Target, the cell division protein ZapE from Gammaproteobacteria (possibly a single domain of it): MYLHPIDSTTDQKLKQNFADLAPDQRVMETDAVLTILDRELRVKRMAEDVVWFEFKELCGGPRSAFDYVEIAKLFHAIILSDVPAMDDLHNDQARRFISLIDEFYDRRVKLIVAAAVEVSAIYAGQQLAFEFERTQSRLIEMQSHNYLCREHLA

Starting design, an 82-residue minibinder: SRVREEIERLLAEGAEGVEEGRFFPLDRLAYLFVRLREELSGEEAERYRERILALLREFREKHPGDAAADLDIIEAKLREPR

In silico complex, binder last:
């Protein structure tokens, strides 16, 4: 699922999607801390194999493929909220997002995105335009029935 | 061998990334090297590690300030003992 734009209904829709993916509310944590490779990550919600991150937590600061692979191994389904439109002023975040999508796609993570703009408009810069074409294609494929039927690769 | 060929391909992509100011090829190179070095002798792994560290130094020199904290993360992983 890819939700855009972000509005007053977005948070409730994401909470419902989390509940559908992790129906046992007794094991859900909110506003928790997850440690990946000895660094802390703040999560909006977390269950055994489902997690909800804000974009800024995963891509707003230094992260590497090492981090994204570990997250992709632990969680079969991930909610990523507050994805901004990016251009050449945001190339650090865009590079991390490209890496995040590559690693999640390779492990067949089920990804739910809430973004400021439609998938074709996420990146409007020049420096990473060629690389982002693959990222856009993968985001679209990750919404398809064929992708969603594939088994997660922990 | 297949492992050496893969590392050489990743090194070439990393060098291209250095020229273009792209951190992503270096991140992928470091990650996959840490996995693949288990199949190399310690001496051979050390030679590849030094080549990767040289690419990180070159990136810092050619693109000062770019991805500095990201480079610190992967450099720390490369310097960890097996």
């Amino acid at each position: 699922m890819y939700l855009h734009p972000i509005d007053s209904t977005t948070d409730q829709k994401l909470k419902q999607n989390f509940a559908d993916l992790a129906p046992d509310q007794r094991v859900m944590e909110t506003d928790a801390v997850l440690t990946i490779l000895d660094r802390e990550l703040r999560v909006k919600r977390m269950a055994e194999d489902v997690v909800w991150f804000e974009f800024k937590e995963l891509c707003g600061g230094p992260r590497s493929a090492f981090d994204y692979v570990e997250i992709a191994k632990l969680f079969h389904a991930i909610i990523l909220s507050d994805v901004p439109a990016m251009d050449d002023l945001h190339n650090d975040q865009a590079r991390r997002f490209i890496s995040l999508i590559d690693e999640f796609y390779d492990r067949r993570v089920k990804l739910i995105v809430a973004a400021a703009v439609e998938v074709s408009a996420i990146y409007a810069g020049q420096q990473l335009a060629f690389e982002f074409e693959r990222t856009q294609s993968r985001l679209i494929e990750m919404q398809s029935h064929n992708y969603l039927c594939r088994e997660h690769l922990a | 061998s297949r492992v050496r060929e893969e590392i050489e391909r990743l090194l070439a992509e990393g060098a291209e990334g250095v020229e273009e100011g792209r951190f992503f090829p270096l991140d992928r190179l470091a990650y996959l090297f840490v996995r693949l070095r288990e199949e190399l002798s310690g001496e051979e792994a050390e030679r590849y590690r030094e080549r990767i560290l040289a690419l990180l130094r070159e990136f810092r020199e050619k693109h000062p300030g770019d991805a500095a904290a990201d480079l610190d993360i992967i450099e720390a992983k490369l310097r960890e003992p097996r």

The target site has a hydrophobic patch of helical residues A65, F66 and V69, beside a loop carrying P62, R63 and S64. Nearby helices supply D92, R95, R96, I98, S99, E103 and E131, a largely charged surface. The binder faces the site with helices 2 and 4 and adjoining loops.

Nothing here is measured: all structures and effects on binding are computed. Each candidate is compared with the reference, the best design so far. Mutations are always in the binder, and target residues are marked as such.

Problem: In helix 2, F23 rests against target R95, and F24 grazes target R95, S99 and E131. What do F23Q and F24H do together?

Solution: The pair is predicted to be harmless, ranking about level with the reference, which stays. The candidate cannot be placed reliably on the target, so its contacts offer no explanation.

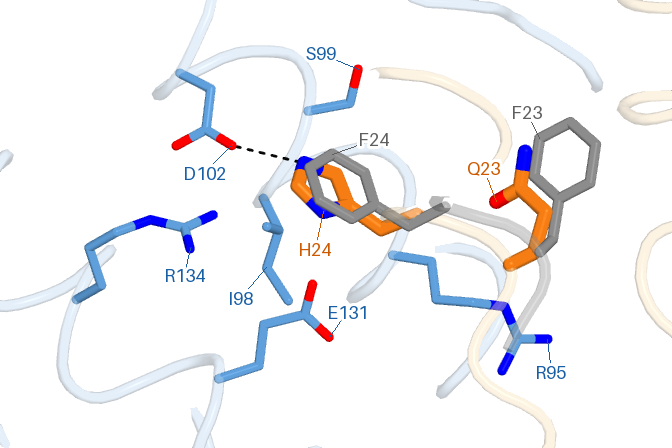
F23Q and F24H near target R95, S99 and E131, with old side chains gray, new ones orange and target residues blue. Here and below, any dashes link polar atoms that lie close in one sampled model; the text counts only contacts that most of the models share.

Problem: F24 only brushes the target, while A30, also in helix 2, sits against target F66. How do F24Y and A30F fare?

Solution: The candidate ranks lower and is dropped. Its binding mode is uncertain. A ring in place of alanine's methyl group may crowd target F66, though the added hydroxyl at 24 could also matter.

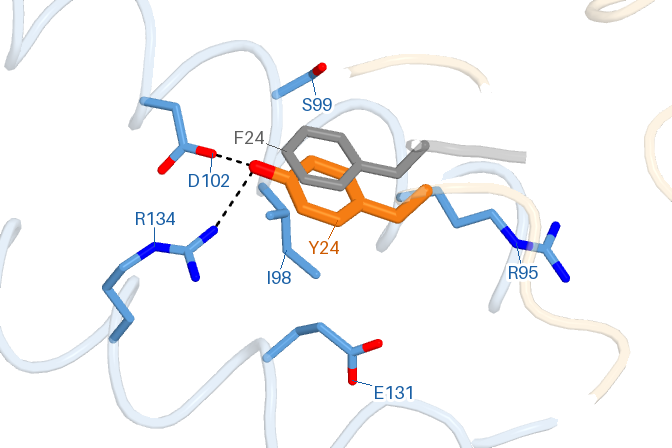
F24Y with target R95, I98, S99 and E131.

Problem: Loop residue R22 forms a salt bridge with target E131, and A67, in another loop, grazes target R95. What follows from R22L and A67L?

Solution: Predicted affinity is about unchanged, and the reference stands. L22 skims target Q127, L67 skims target D92 and R96, and binder D70 loses its hydrogen bond to the backbone of target R63. The salt bridge appears dispensable here.

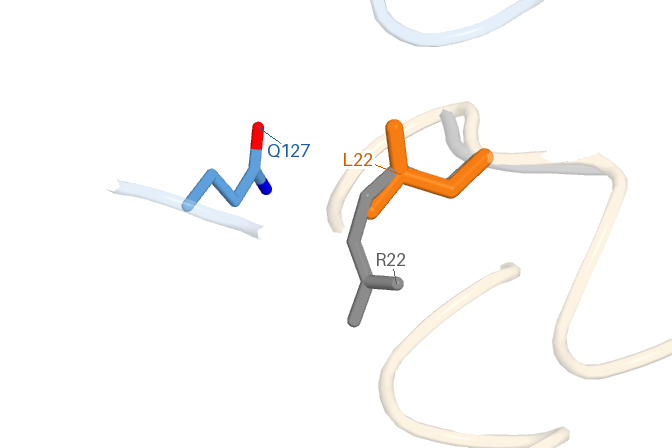
R22L beside target Q127, with the old binder laid onto the new pose.

Problem: R35 in helix 2 has no lasting target contact, and K77 in helix 4 leans on target F66. What is the effect of R35Q and K77H?

Solution: Predicted affinity increases greatly, and both mutations enter the reference. H77 still meets target F66 and Q35 remains free, while binder D70 loses its hydrogen bond to target R63. A compact, mostly neutral ring may suit the phenylalanine better than lysine does. Shedding positive charge near an arginine-rich site could also help, and the two mutations are not separated.

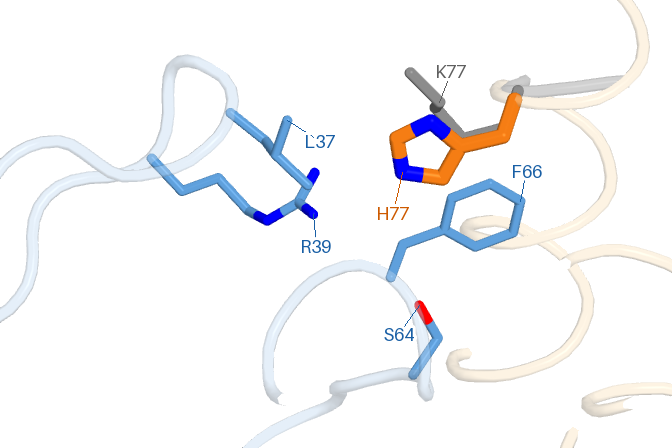
K77H among target L37, R39, S64 and F66.

Problem: D27 in helix 2 lies against target S64 and A65, hydrogen bonding to the A65 backbone. I74 in helix 4 contacts target F66. What happens with D27Y and I74V?

Solution: The candidate ranks far lower, with no dependable pose. Tyrosine may be too bulky for aspartate's backbone hydrogen bond, and the shorter valine may cover less of target F66.

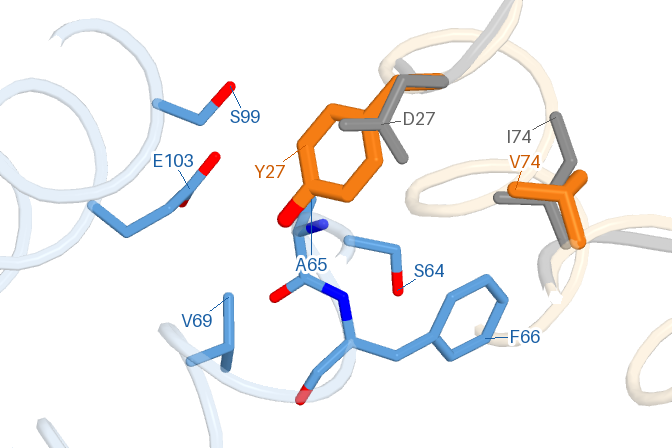
D27Y and I74V near target S64, A65 and F66, with the variant laid onto the earlier design's pose.

Problem: D70 in helix 4 touches target P62 and pairs with target R96, while H77 touches target F66. How does the binder respond to D70M and H77F?

Solution: Predicted affinity decreases sharply, and no clear placement emerges. Methionine cannot form a salt bridge, which is one plausible cost. Position 77 may also prefer something smaller and more polar than phenylalanine.

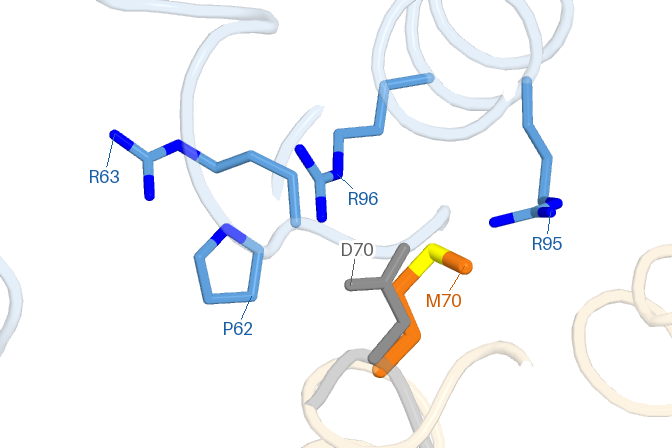
D70M near target P62, R95 and R96, with the variant laid onto the earlier design's pose.

Problem: Y31 in helix 2 covers target A65, F66 and V69. A67 grazes target R95, and I73 in helix 4 contacts target R39, P62 and R63. What comes of Y31H, A67P and I73K?

Solution: The set is predicted to be very harmful, and the pose is unresolved. Histidine offers less hydrophobic surface, proline constrains the loop, and lysine brings positive charge toward target arginines. Any of these could be responsible.

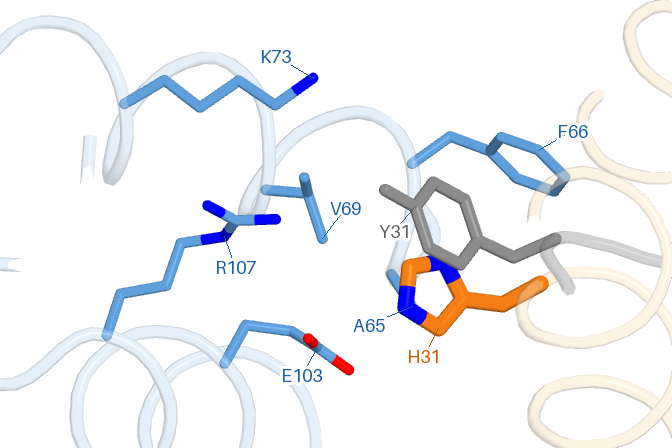
Y31H with target A65, F66 and V69.

Problem: A30 lightly touches target F66, and A69 in helix 4 sits against target P62. What do A30R and A69R change?

Solution: This candidate ranks much lower and cannot be positioned with confidence. Long, charged side chains probably fit poorly where methyl groups face nonpolar rings.

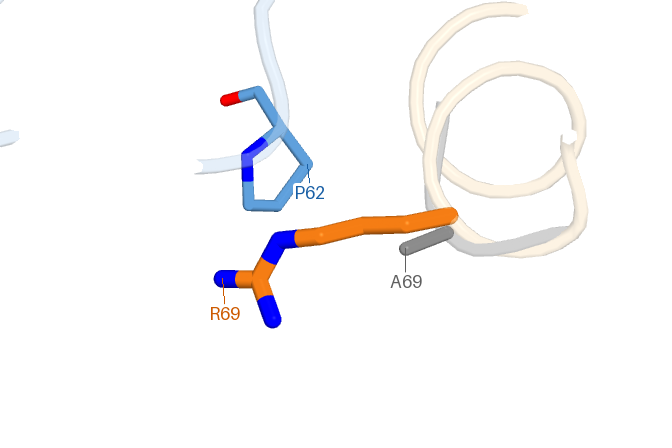
A69R beside target P62, with the variant laid onto the earlier design's pose.

Problem: In the reference, F24 nestles against target R95, I98 and E131, D27 hydrogen bonds to the target A65 backbone, and V34 in helix 2 contacts target F66. How do F24E, D27H and V34S perform?

Solution: Predicted affinity decreases steeply, leaving no trustworthy pose. Two hydrophobic side chains and a hydrogen-bonding carboxylate go at once, and glutamate at 24 may repel target E131. The blame cannot be divided.

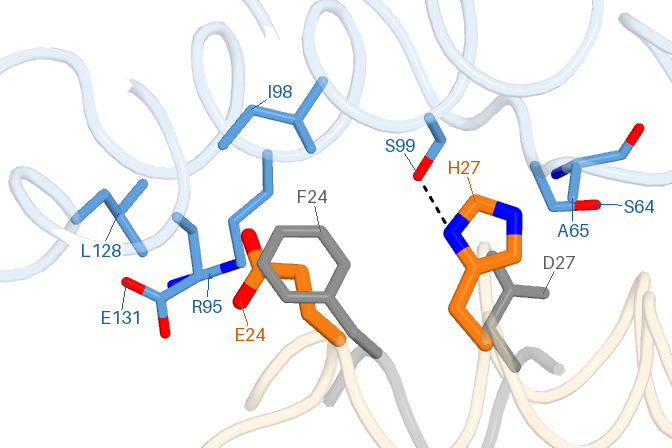
F24E and D27H with target S64, A65, R95, I98 and E131.

Problem: R22 now only grazes target E131, while V34 rests on target F66. What results from R22L and V34E?

Solution: The pair is predicted to be strongly harmful, and the binding mode is uncertain. R22L appeared earlier in a harmless pair, so suspicion falls on V34E, which sets a charge against an aromatic ring.

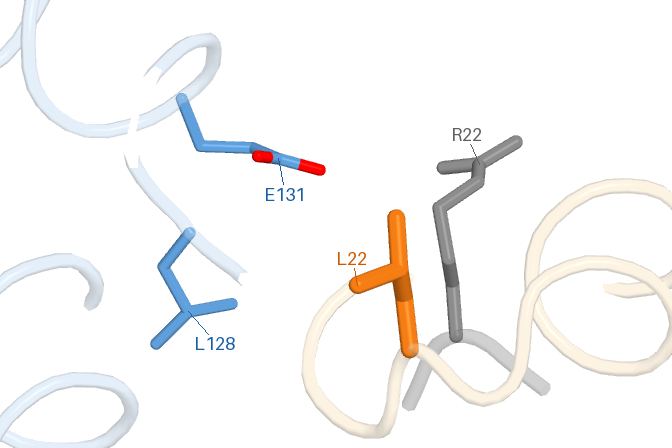
R22L near target L128 and E131.

Problem: R22 grazes target E131, D27 engages target S64 and A65, and H77 contacts target F66. Where do R22F, D27Q and H77N leave the design?

Solution: It ranks about the same, so the reference is kept. F22 lies against target F130 and E131, and N77 still meets target F66. Q27 touches target A65 and hydrogen bonds to target S99, giving up the backbone bond. Binder D66 and A67 engage target R95, and D66 also bonds to target Q127, but helix 4 loses contacts with target P62 and R63. Gains and losses seem to cancel.

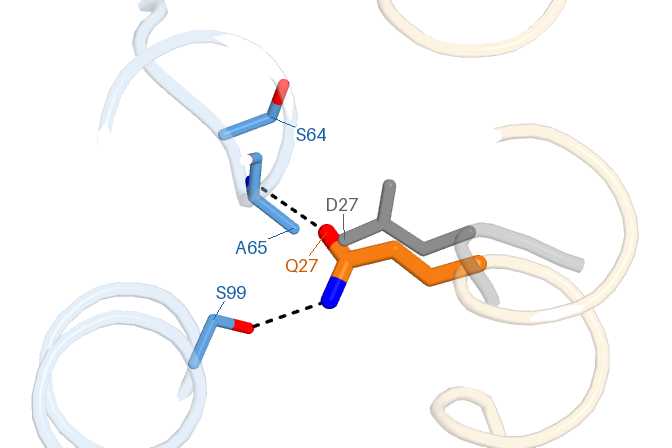
D27Q with target S64, A65 and S99.

Problem: F23 rests on target R95, D27 bonds to the target A65 backbone, and Q35 has no steady partner. What is predicted for F23Y, D27E and Q35R?

Solution: The candidate ranks far higher and becomes the reference. Y23 stays on target R95. E27 keeps the backbone hydrogen bond and adds one to target S99, so its extra methylene plausibly lets it span both partners, though this mutation is not isolated. Binder A67 settles against target R95, while a few contacts with target P62, R63 and A65 lapse. The restored R35 has no steady contact, hinting that K77H drove the earlier gain.

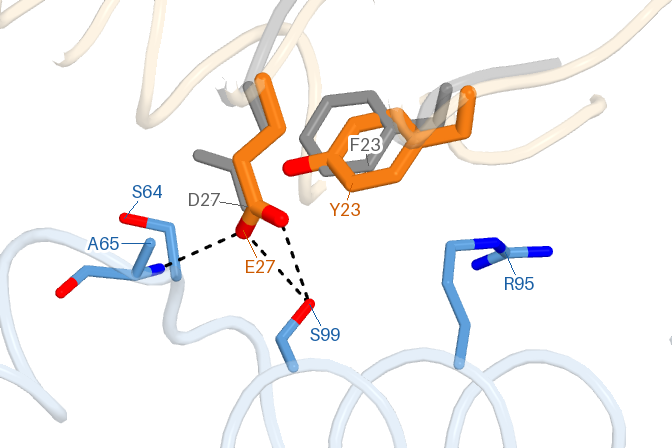
D27E and F23Y with target S64, A65, R95 and S99.

Problem: Y31 lies across target F66 and V69, and H77 touches target F66. What do Y31Q and H77W bring?

Solution: Predicted affinity decreases markedly. Q31 touches target A65 and F66 and hydrogen bonds to target E103, but leaves target V69. W77 reaches target L37 as well as F66. Binder R22 loses its salt bridge to target E131, and binder R28 nears the like-charged target R134. The new contacts apparently cannot offset losing tyrosine's ring, adding bulk at 77, or both.

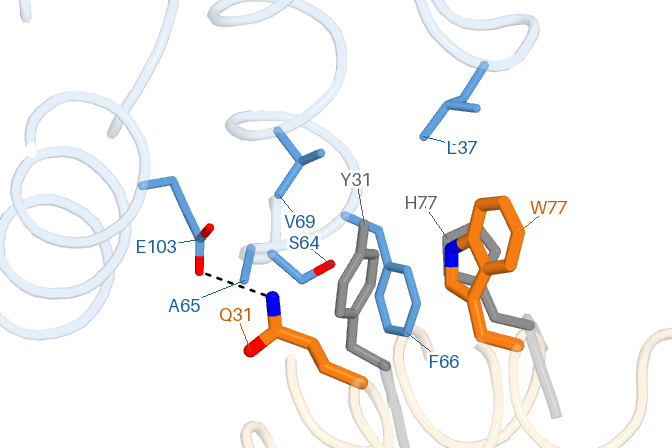
Y31Q and H77W with target L37, A65, F66, V69 and E103.

Problem: E27 links the target A65 backbone and target S99, and H77 sits on target F66. How do E27D and H77Y compare?

Solution: They rank far lower. D27 only skims target S64, A65 and S99, without either hydrogen bond. Y77 contacts target L37 and F66, but binder A67 and D70 lose their hold on target R95. Aspartate may be too short, and the larger ring may nudge the binder aside.

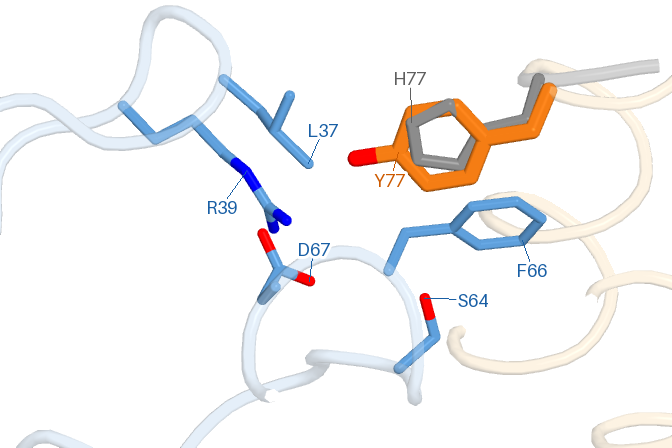
H77Y with target L37, R39, S64 and F66.

Problem: Loop residue D66 brushes target Q127. D70 forms salt bridges with target R95 and R96 and lies near the like-charged target D92. What do D66N and D70E do?

Solution: Predicted affinity increases, and both mutations are carried forward. E70 keeps the salt bridges and now also lies along both arginines, though still near target D92. N66 lightly touches target R95 and Q127, and binder I73 regains target R63. The longer acid probably fits the arginines more snugly, but removing the charge at 66 may contribute.

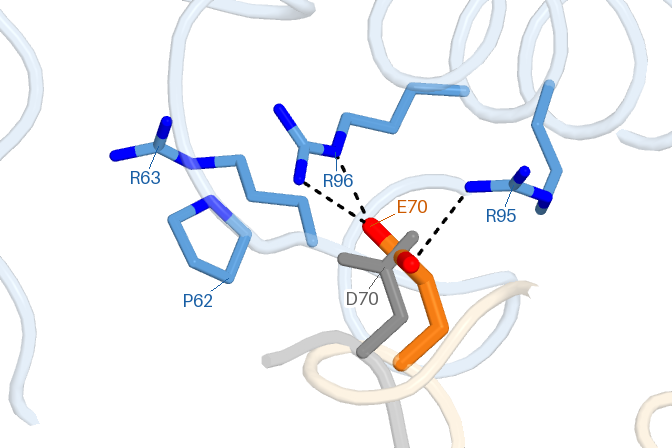
D70E with target P62, R63, R95 and R96.

Problem: Y23 leans on target R95, and H77 on target F66. What is the outcome of Y23D and H77R?

Solution: These mutations are predicted to be very harmful, and no reliable pose is found. Aspartate complements arginine's charge but lacks a broad face to lay against it. Arginine at 77 restores a long, positive side chain like the original lysine, which may also hurt.

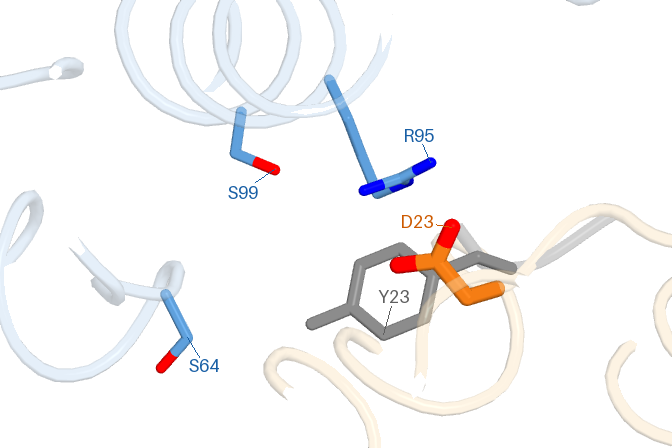
Y23D near target S64, R95 and S99, with the variant laid onto the earlier design's pose.

Problem: R22 touches target F130 and pairs with target E131. E27 bonds to target A65 and S99, close to the like-charged target E103. How do R22D and E27D fare?

Solution: The candidate ranks much lower, and the binder shifts. D22 pairs with target R95, while D27 keeps the A65 backbone bond but loses target S99. Helix 4 gains contacts with target R39 and P62, yet binder Y23 leaves target R95 and F24 leaves target I98 and E131. The new salt bridge seems a poor trade for that aromatic packing.

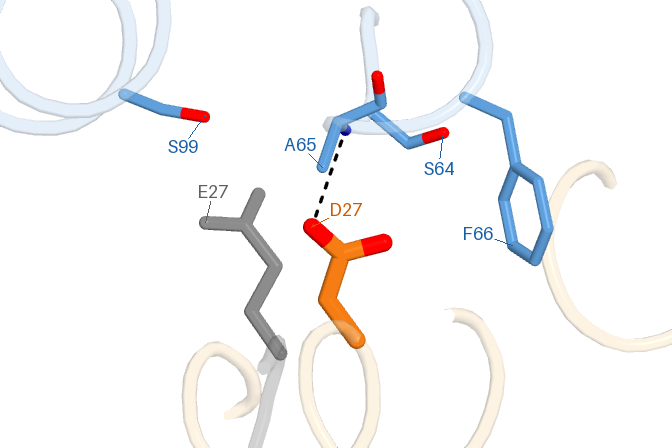
E27D with target S64, A65, F66 and S99.

Problem: F24 fits against target R95, I98 and E131, E27 bonds to target A65 and S99, and A30 grazes target F66. What follows from F24Y, E27A and A30L?

Solution: Predicted affinity decreases greatly, with no convincing placement. Alanine cannot make glutamate's side-chain hydrogen bonds. F24Y and a larger residue at 30 also came together in an earlier losing candidate, so crowding may add to the cost.

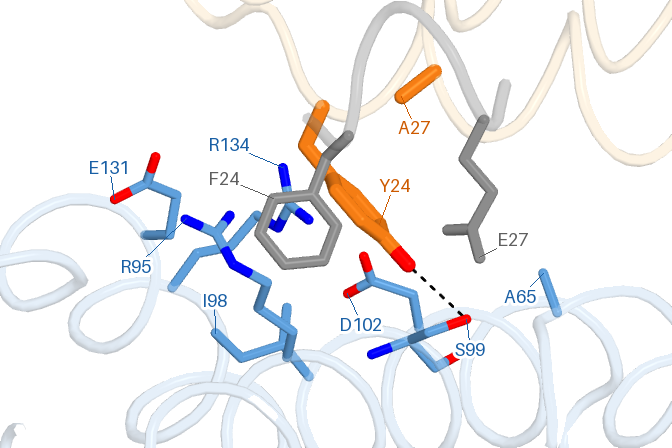
F24Y and E27A with target A65, R95, I98, S99 and E131.

Problem: F24 contacts target R95, I98 and E131, E27 spans target A65 and S99, and I74 rests on target F66. What do F24D, E27D and I74M produce?

Solution: The candidate ranks far lower and adopts a different pose. D24 ends up near the like-charged target D92, D27 bonds to target S64 and A65 but not S99, and M74 only brushes target F66. Weaker hydrophobic contact on both helices probably helps dislodge the binder.

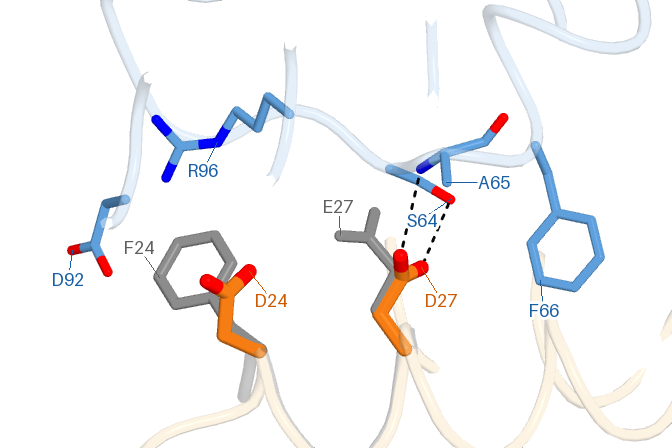
E27D and F24D with target S64, A65, F66, D92 and R96, with the old binder laid onto the new pose.

The best design overall carries F23Y, D27E, D66N, D70E and K77H. It ranks far higher than the start, and its interface is predicted with confidence: SRVREEIERLLAEGAEGVEEGRYFPLERLAYLFVRLREELSGEEAERYRERILALLREFREKHPGNAAAELDIIEAHLREPR

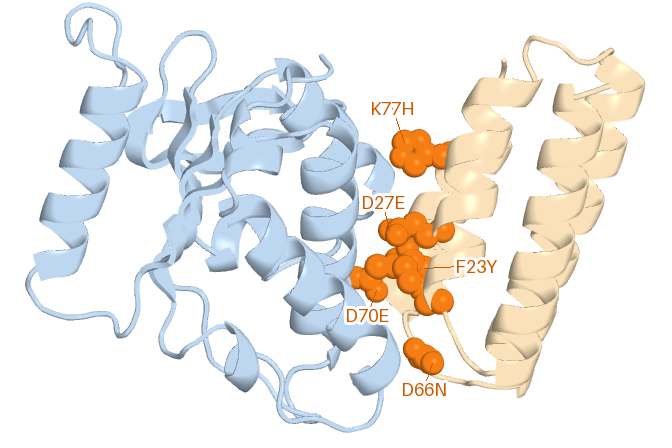
The final complex, target pale blue and binder pale orange, with side chains that differ from the start as orange spheres.

The predictions favor a binder that surrounds target F66 with Y31, V34, I74 and a modest polar residue at 77. Histidine serves there and asparagine appears tolerated, whereas phenylalanine, tyrosine, tryptophan and arginine occur only in losing candidates. They also favor keeping alanine at 30 and 69, facing target F66 and P62, and isoleucine at 73 against the target's P62 loop.

On the charged side, they favor aromatic rings at 23 and 24 against target R95 and I98. They also favor glutamate at 27, reaching the target A65 backbone and S99, and at 70, pairing with target R95 and R96. Position 22 appears more forgiving of hydrophobic replacements.

Since mutations always come in groups, these single-position preferences are inferences. Taken together, the predictions argue against acids at 22, 23, 24 or 34, bulk at 30 or 69, a shortened side chain at 27, and trading hydrophobic cover of the target F66 patch for polar contacts.